# Nanobody swaps against an HD-GYP domain protein

A glutamate on a helix, with leucines and a methionine for neighbours, is the most distinctive residue of the binding site. The target is an HD-GYP domain-containing protein from Paenibacillaceae, and the binder is a 117-residue nanobody. Every structure and binding outcome here is computed, not measured.

Target sequence: MKDEWYLELLLQLLKKDATTYEHSLRVGKLCEIMAGHLNLDEKEAKHLIHGGYLHDIGKIHIPEDILKKDSTLTKEEWKMMQTHALLGSEMMCKYVSIDQEILEVIQFHHERWNGKGYPCGLSQNEIPKLARICGILDSFDSMVSIRPYCQSKTFAEAKEELVLCSGTQFDKEYVDIFIRWSASFEEVYLPQKIHK

Starting nanobody: EVQLVESGGGLVQPGGSLRLSCVGSGRGSIFSIMGWYRQAPGQEPEFLARIKITGEAEYADSVKGRFTISRDLAKSTVYLQMDYLKPEDTAVYYCNAGYFLRKKEAWGQGTQVTVSS

The two are predicted to dock like this:
Amino acid sequence: MKDEWYLELLLQLLKKDATTYEHSLRVGKLCEIMAGHLNLDEKEAKHLIHGGYLHDIGKIHIPEDILKKDSTLTKEEWKMMQTHALLGSEMMCKYVSIDQEILEVIQFHHERWNGKGYPCGLSQNEIPKLARICGILDSFDSMVSIRPYCQSKTFAEAKEELVLCSGTQFDKEYVDIFIRWSASFEEVYLPQKIHK
Amino acid sequence: EVQLVESGGGLVQPGGSLRLSCVGSGRGSIFSIMGWYRQAPGQEPEFLARIKITGEAEYADSVKGRFTISRDLAKSTVYLQMDYLKPEDTAVYYCNAGYFLRKKEAWGQGTQVTVSS
């Protein structure tokens, strides 16, 4: 049931914005790889993986002219874009069987280790562990994937940026693990087999 | 640090209208829920209305049909349109905001509404 229900939601995201859908699939795969390296038990691994696939689901409710804008967002547009984290967790609440840990990944994946993130401004260990992990993987994908208005970074440049932001934006513990196993994460960006 | 600042209070005659505004600012000013309470002297605080980030609103029976809550997500602002005001509506009106997955909330300092001839 859980696997089938989130696929339908991801299809709604695809209809809204194919770029966001593809990003969400890659982040979900990165979360799967990280769950392996952390030796997470089956339950916690599912929380991270499902949270990764669904982290941007709230973008279904972001106005298209903001979501797909090809120039710098205004302060008000940026505030609206930031609401996707809360909109995602709020829309997922109607699925009474969804574990709170998945909602926490969705809601808090933009919190920053130094407390300068959103929606709540949580810092350090106030941020759920799996949201801290998802945030690193989300940022990595955003740096290395093709983006409007920005050149993509190489894998080396993206890893350097993650290290530079350890202890500020990111939890150093999980950046260190990402860097140690970076080759396995880079696999997500190689030519893929036709089906998962 | 989150701050909530109410405005729009004042003196109004019975039957009149007022629109209250509450602006959230600072770190963490993206709220899952915003709402309004009021407190008259010597009384317990009374819930009036709240609105989720999804737009879903809830009203106390005492104000349903007379008060309308709305919010502007881009401005982190919640509004309370108060119509057909009665002397019983005289109170300090407080803005409140919070988060679904954390028991963390913020309160404004209040704005006085006085309904009197």
């Amino acid at each position: 049931m859980k696997d089938e229900w989130y696929l339908e939601l991801l299809l709604q995201l695809l209809k809204k914005d194919a770029t966001t859908y593809e990003h969400s699939l890659r982040v979900g795969k990165l979360c799967e790889i990280m769950a392996g390296h952390l030796n997470l038990d089956e339950k916690e691994a599912k929380h991270l993986i499902h949270g990764g696939y669904l982290h941007d689901i709230g973008k279904i409710h972001i106005p298209e002219d903001i979501l797909k804008k090809d120039s710098t967002l205004t302060k008000e547009e940026w505030k609206m874009m930031q609401t996707h984290a809360l909109l995602g967790s709020e829309m997922m609440c109607k699925y009474v069987s969804i574990d709170q840990e998945i909602l926490e990944v969705i809601q808090f994946h933009h919190e920053r280790w130094n407390g300068k993130g959103y929606p709540c401004g949580l810092s350090q260990n106030e941020i759920p562990k799996l949201a801290r992990i998802c945030g690193i993987l989300d940022s990595f994908d955003s740096m290395v994937s093709i983006r409007p208005y920005c050149q993509s970074k190489t894998f080396a440049e993206a890893k350097e940026e993650l290290v530079l932001c350890s202890g500020t934006q990111f939890d150093k513990e999980y950046v260190d693990i990402f860097i140690r196993w970076s080759a396995s994460f880079e696999e997500v960006y190689l030519p893929q087999k036709i089906h998962k | 640090e989150v701050q909530l600042v109410e405005s729009g209070g004042g003196l109004v005659q019975p039957g009149g209208s007022l629109r209250l505004s509450c602006v959230g600012s600072g770190r963490g000013s993206i709220f899952s829920i915003m709402g309004w309470y009021r407190q008259a002297p010597g009384q317990e605080p009374e819930f009036l209305a709240r609105i989720k980030i999804t737009g879903e609103a809830e009203y106390a029976d005492s104000v349903k049909g007379r008060f309308t809550i709305s919010r502007d997500l881009a401005k982190s602002t919640v509004y309370l349109q108060m119509d057909y005001l009665k002397p019983e509506d005289t109170a300090v009106y407080y803005c409140n905001a919070g988060y679904f997955l954390r028991k963390k909330e913020a309160w404004g300092q209040g704005t006085q509404v006085t309904v009197s001839s």

Numbering is sequential along each chain and follows no antibody scheme. Swaps are always in the binder. Each mutant is built on and compared with the baseline, the best design so far.

## 1. Ile30Glu and Ile53Phe

Basically, Ile30Glu with Ile53Phe pushes predicted binding sharply downward. In the baseline, Ile30 of CDR1 lies against target Lys79, Gln82, Thr83, Leu86, Tyr118 and Pro119, while Ile53 of CDR2 covers target Thr83, Leu86, Leu87 and Glu90. The mutant cannot be placed reliably. Burying a charge or fitting a bulky ring could each be the problem.

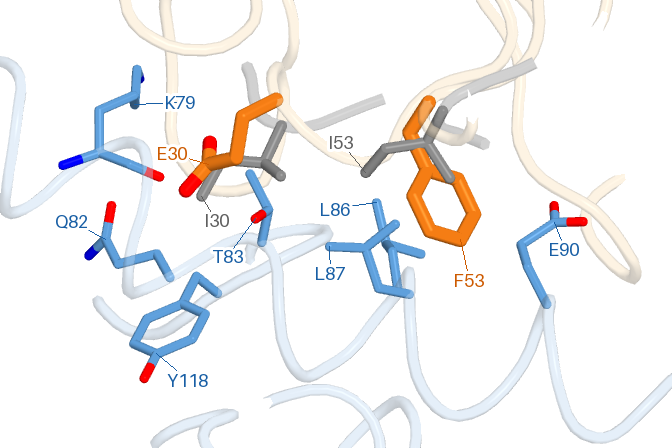
Ile30Glu and Ile53Phe laid onto the earlier pose near target Thr83, Leu86 and Glu90, with old side chains gray, new ones orange and target residues blue. In every panel, a dashed line is a polar contact in that particular model; only those that persist from model to model count as bonds in the text.

## 2. Phe31Trp and Phe100Tyr

With Phe31Trp and Phe100Tyr, the binder is expected to bind less tightly. Either ring at CDR1 position 31 only grazes target Leu86. In CDR3, Tyr100 keeps the phenylalanine's contact with target Cys93 but leaves Glu90, which binder Thr54 now meets. Binder Ile30 loses target Tyr118 and Pro119, so the larger rings may unsettle CDR1.

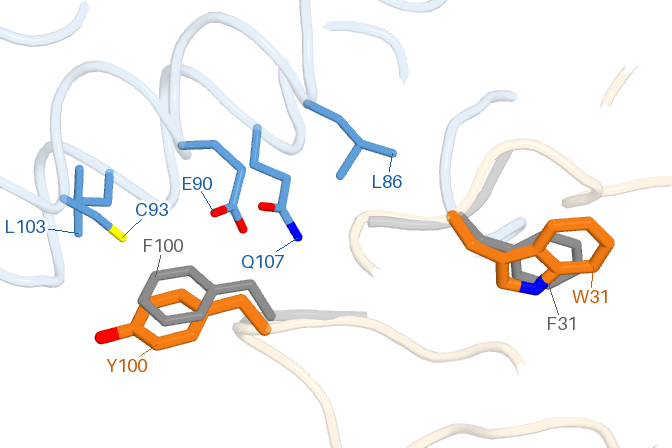
Phe31Trp and Phe100Tyr, with target Leu86, Glu90 and Cys93.

## 3. Ile30Val and Leu101Val

For binding to the target, Ile30Val with Leu101Val is predicted to be strongly detrimental. Baseline Leu101, in CDR3, nestles among target Gln100, Leu103, Glu104, Gln107 and Phe108. No dependable pose emerges for the mutant. Both swaps shorten a well-surrounded side chain, which may leave gaps.

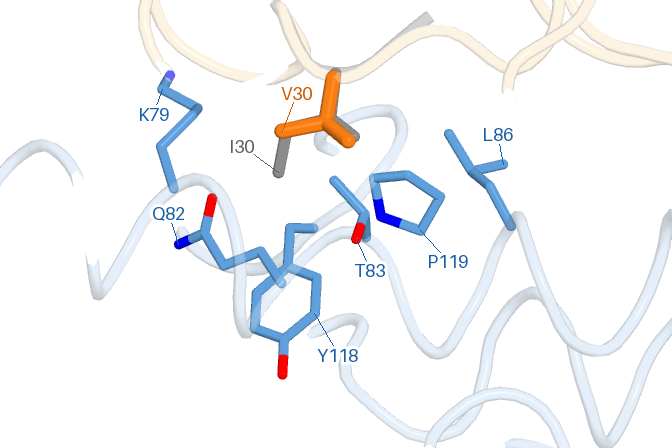
Ile30Val, with target Gln82, Thr83, Leu86 and Pro119.

## 4. Gly28Asp and Lys104Ser

Assessed Gly28Asp with Lys104Ser; the modelled binder badly underperforms the baseline. Gly28 of CDR1 only skims the target's Pro119–Gly121 loop, whereas Asp28 contacts Cys120 and hydrogen-bonds to the Gly121 backbone. Ser104 in CDR3 gives up the lysine's faint touch on target Cys120. Binder Ile30 again loses target Tyr118 and Pro119, perhaps a greater cost than the new bond repays.

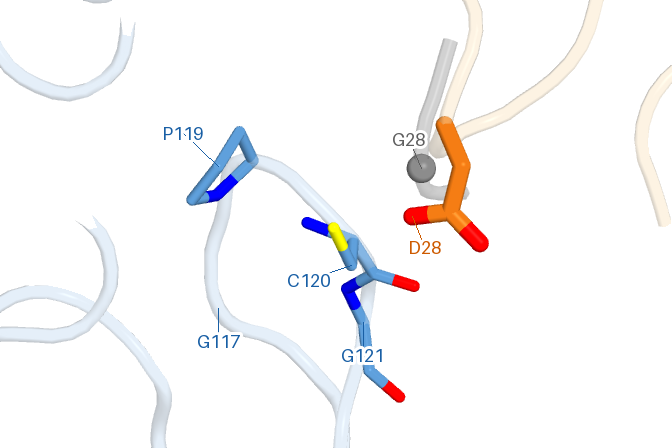
Gly28Asp, with target Pro119, Cys120 and Gly121.

## 5. Ile53Gln and Arg102Tyr

Basically, Ile53Gln with Arg102Tyr pushes predicted binding far downward. Gln53 keeps target Leu86 and Leu87 and hydrogen-bonds to Glu90, but drops Thr83. In CDR3, Arg102's salt bridge to target Glu104 and contact with Phe108 give way to a tyrosine resting on Cys120 and Leu122. Binder Ile30 also slips off target Leu86 and Tyr118. New hydrogen bonds apparently cannot cover these losses.

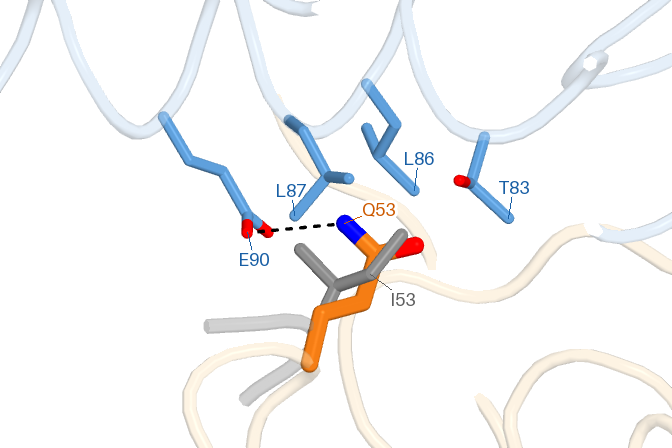
Ile53Gln, with target Thr83, Leu86, Leu87 and Glu90.

## 6. Ile30Leu and Phe100Asn

With Ile30Leu and Phe100Asn, the binder is expected to bind more tightly. Leu30 holds target Gln82, Thr83, Leu86 and Pro119, though not Lys79 or Tyr118. Asn100 trades the ring's contacts for hydrogen bonds to target Glu90 and Gln107, and an amide plausibly suits those polar neighbours. Binder Ser76 also gains a hydrogen bond to target Lys79. The credit cannot be divided, and both swaps enter the baseline.

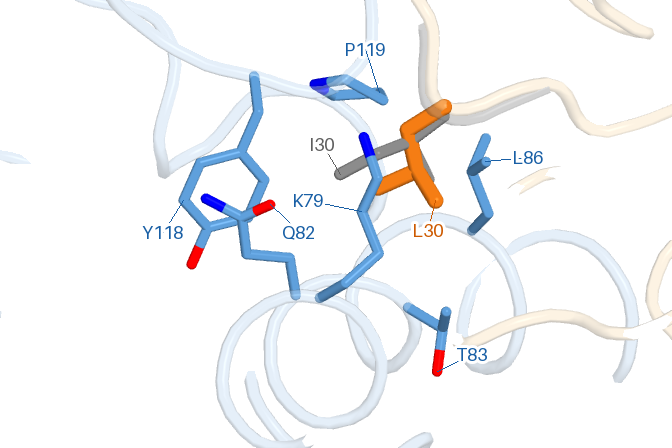
Ile30Leu, with target Gln82, Thr83, Leu86 and Pro119.

## 7. Leu30Arg and Phe31His

For binding, Leu30Arg with Phe31His is predicted to be highly detrimental. The model finds no trustworthy placement. Since Phe31 only brushes target Leu86, suspicion falls on Arg30, which would bring a long, charged side chain onto a partly nonpolar patch near target Lys79. An effect of His31 on loop shape remains possible.

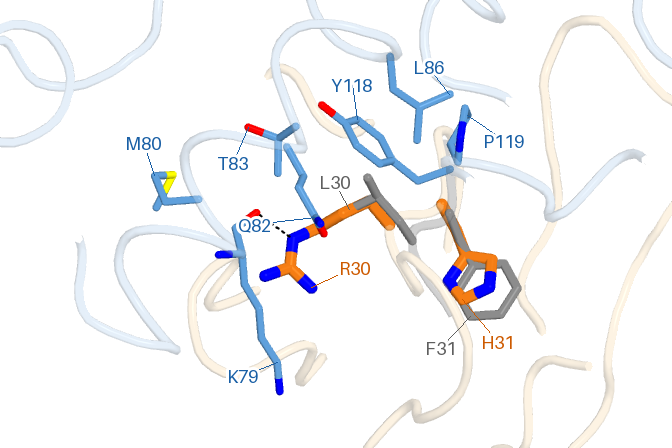
Leu30Arg and Phe31His, with target Lys79, Thr83 and Leu86.

## 8. Ser29Gly and Leu30Gln

Assessed Ser29Gly with Leu30Gln; the modelled binder performs like the baseline, which stays. Binder Ser29 and Ser76 both lose their hydrogen bonds to target Lys79, and Gln30 retains only target Thr83. A new salt bridge from binder Lys52 to target Glu90 may compensate. Position 30 thus appears to tolerate an uncharged polar residue, at least beside glycine.

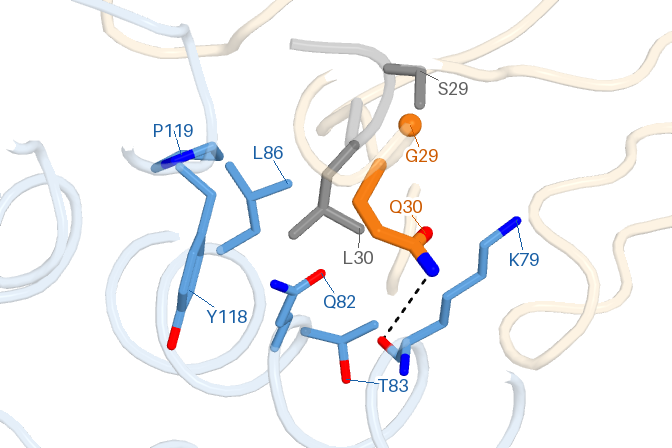
Ser29Gly and Leu30Gln, with target Lys79, Thr83 and Leu86.

## 9. Leu101Glu and Arg102Ile

Basically, Leu101Glu with Arg102Ile sends predicted binding steeply downward. The pose becomes too uncertain to read. Glu101 would put an acid beside target Leu103, Phe108 and the like-charged Glu104, while Ile102 cannot keep the salt bridge to Glu104. Either change could undo CDR3's hold.

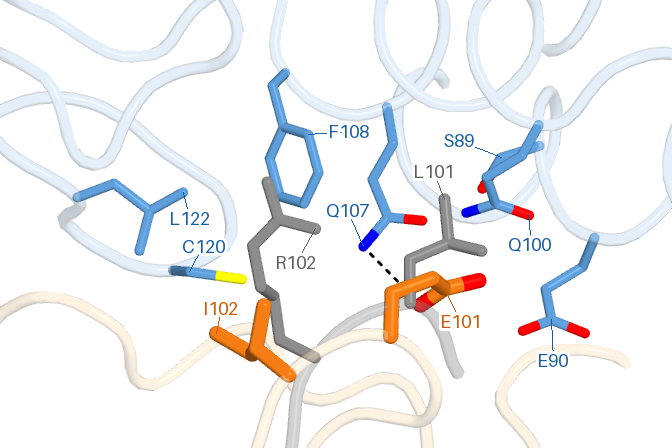
Leu101Glu and Arg102Ile, with target Gln107, Phe108 and Leu122.

## 10. Arg27Asp and Thr54Leu

With Arg27Asp and Thr54Leu, the binder is expected to bind more tightly. In CDR1, Asp27 abandons the arginine's contact with target Lys116. In CDR2, Thr54 hardly reaches target Glu90, but Leu54 settles against His61, Leu87, Glu90 and Met91. Binder Leu30 also picks up target Tyr118, and binder Lys52 leans on Glu90. Covering a largely nonpolar patch is the likelier source of the gain, though neither swap is tested alone. Both carry forward.

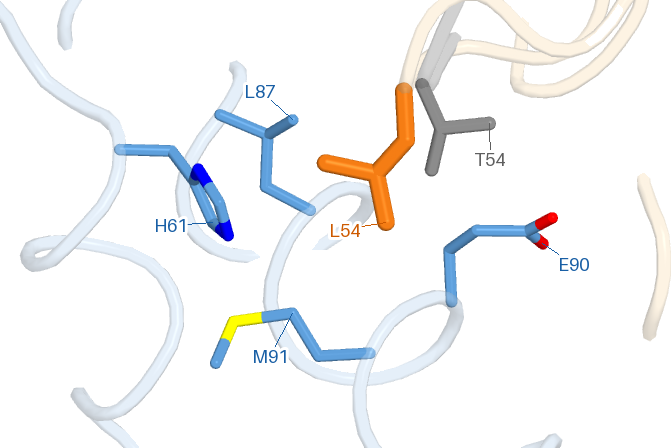
Thr54Leu, with target His61, Leu87, Glu90 and Met91.

## 11. Ile53Val and Gly55His

For binding, Ile53Val with Gly55His is predicted to be beneficial. Val53 lets go of target Thr83 but keeps Leu86, Leu87 and Glu90. Like the glycine before it, His55 has no lasting target contact. The backbone of binder Leu54 now hydrogen-bonds to target Glu90, suggesting that the pair lets CDR2 seat better. This mutant becomes the baseline.

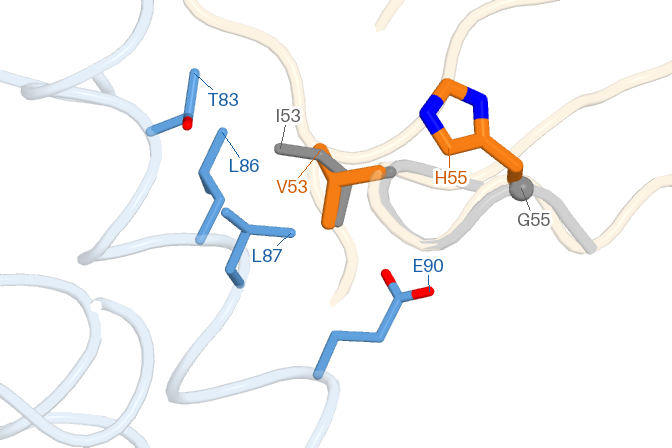
Ile53Val and Gly55His, with target Leu86, Leu87 and Glu90.

## 12. Arg102Met and Lys104Gln

Assessed Arg102Met with Lys104Gln; the modelled binder underperforms the baseline. Met102 keeps target Phe108 and adds Leu122, but forfeits the salt bridge to Glu104. Binder Lys104 has by now acquired a hydrogen bond to the target's Cys120 backbone, which Gln104 loses. Extra nonpolar contact seems a poor substitute for these polar links.

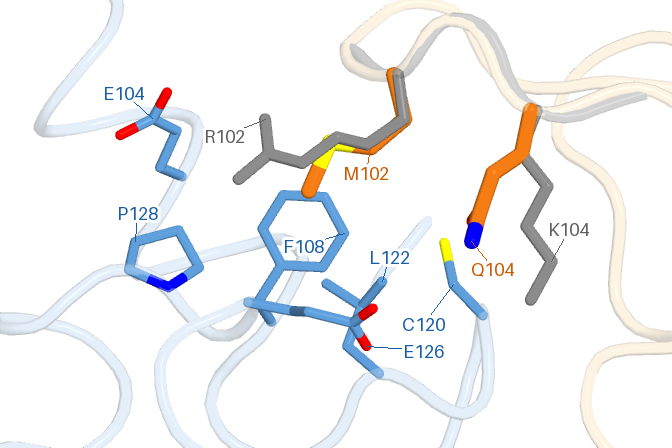
Arg102Met and Lys104Gln, with target Glu104, Phe108, Cys120 and Leu122.

## 13. Leu30Asp and Val53Ile

Basically, Leu30Asp with Val53Ile drives predicted binding far downward. Asp30 forms a salt bridge with target Lys79 and keeps Pro119, but leaves Gln82, Thr83, Leu86 and Tyr118. Ile53 meets the same residues as valine, yet binder Leu54's backbone bond to target Glu90 disappears. Binder Lys52 and Asn100 gain polar links to Glu90 without rescuing the mutant. Isoleucine serves at 53 in earlier baselines, so the charge at 30 is the stronger suspect.

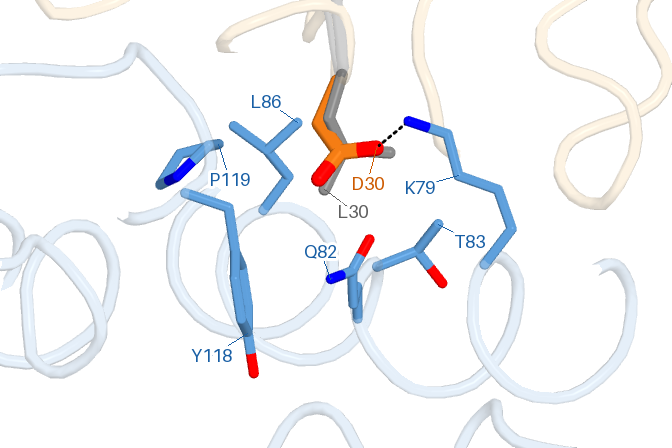
Leu30Asp, with target Lys79, Leu86 and Pro119.

## 14. Lys52Ser and Asn100Phe

With Lys52Ser and Asn100Phe, the binder is expected to bind less tightly. Ser52 in CDR2 scarcely reaches target Glu90, where the lysine rests. Phe100 contacts target Cys93 and Leu103 but gives up the hydrogen bond to Gln107. Binder Leu54's backbone bond to Glu90 also goes. The result fits a preference for polar partners around Glu90 and Gln107.

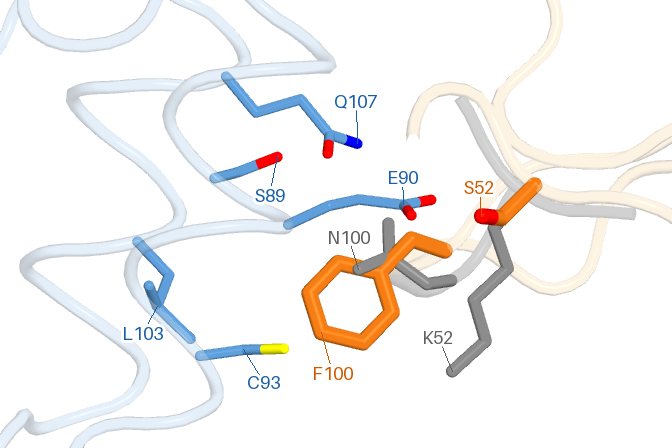
Lys52Ser and Asn100Phe, with target Glu90, Cys93, Leu103 and Gln107.

## 15. Lys52Glu and Val53Asn

For binding, Lys52Glu with Val53Asn is predicted to be detrimental. Glu52 puts a negative charge near target Glu90, although binder Glu56 moves away from it. Asn53 hydrogen-bonds to Glu90 through both backbone and side chain, but loses target Leu86. Binder framework residues Leu73 and Ala74 also change partners. Repulsion and lost nonpolar contact probably outweigh the new bonds.

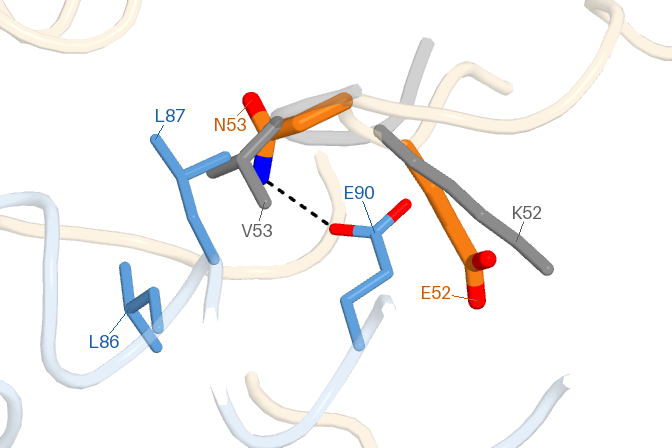
Lys52Glu and Val53Asn, with target Leu86, Leu87 and Glu90.

## The resulting design

The best design is mutant 11, carrying Arg27Asp, Ile30Leu, Ile53Val, Thr54Leu, Gly55His and Phe100Asn. It is predicted to bind far better than the start, and its interface is modelled with confidence.

Final nanobody: EVQLVESGGGLVQPGGSLRLSCVGSGDGSLFSIMGWYRQAPGQEPEFLARIKVLHEAEYADSVKGRFTISRDLAKSTVYLQMDYLKPEDTAVYYCNAGYNLRKKEAWGQGTQVTVSS

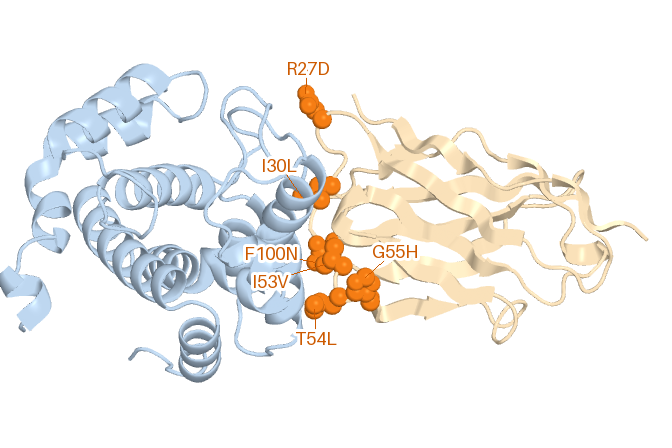
The whole final complex, with the target pale blue, the binder pale orange and side chains that differ from the start as orange spheres.

## What this target wants

The predictions favor aliphatic side chains over the target's Leu86, Leu87 and Met91 surface: leucine at binder position 30, compact valine at 53, and leucine at 54, whose backbone bonds to target Glu90. Nearby, they favor Lys52 beside Glu90 and Asn100 bonded to target Gln107.

In CDR3, they favor keeping Leu101 against target Leu103 and Phe108, Arg102 paired with target Glu104, and Lys104 bonded to the target's Cys120 backbone. Binder Tyr99 also holds that target loop, and framework residues 73–75 rest on target Glu76 and Met80, but these are never varied.

The predictions disfavor either charge at binder position 30, rings or amides at 53, an acid at 52, aromatics at 100, and replacing Leu101 or Arg102. Because swaps always come in pairs, each preference is an inference. Across these mutants, a new hydrogen bond or salt bridge seldom improves predicted binding when it comes at the cost of nonpolar packing on the target's helix.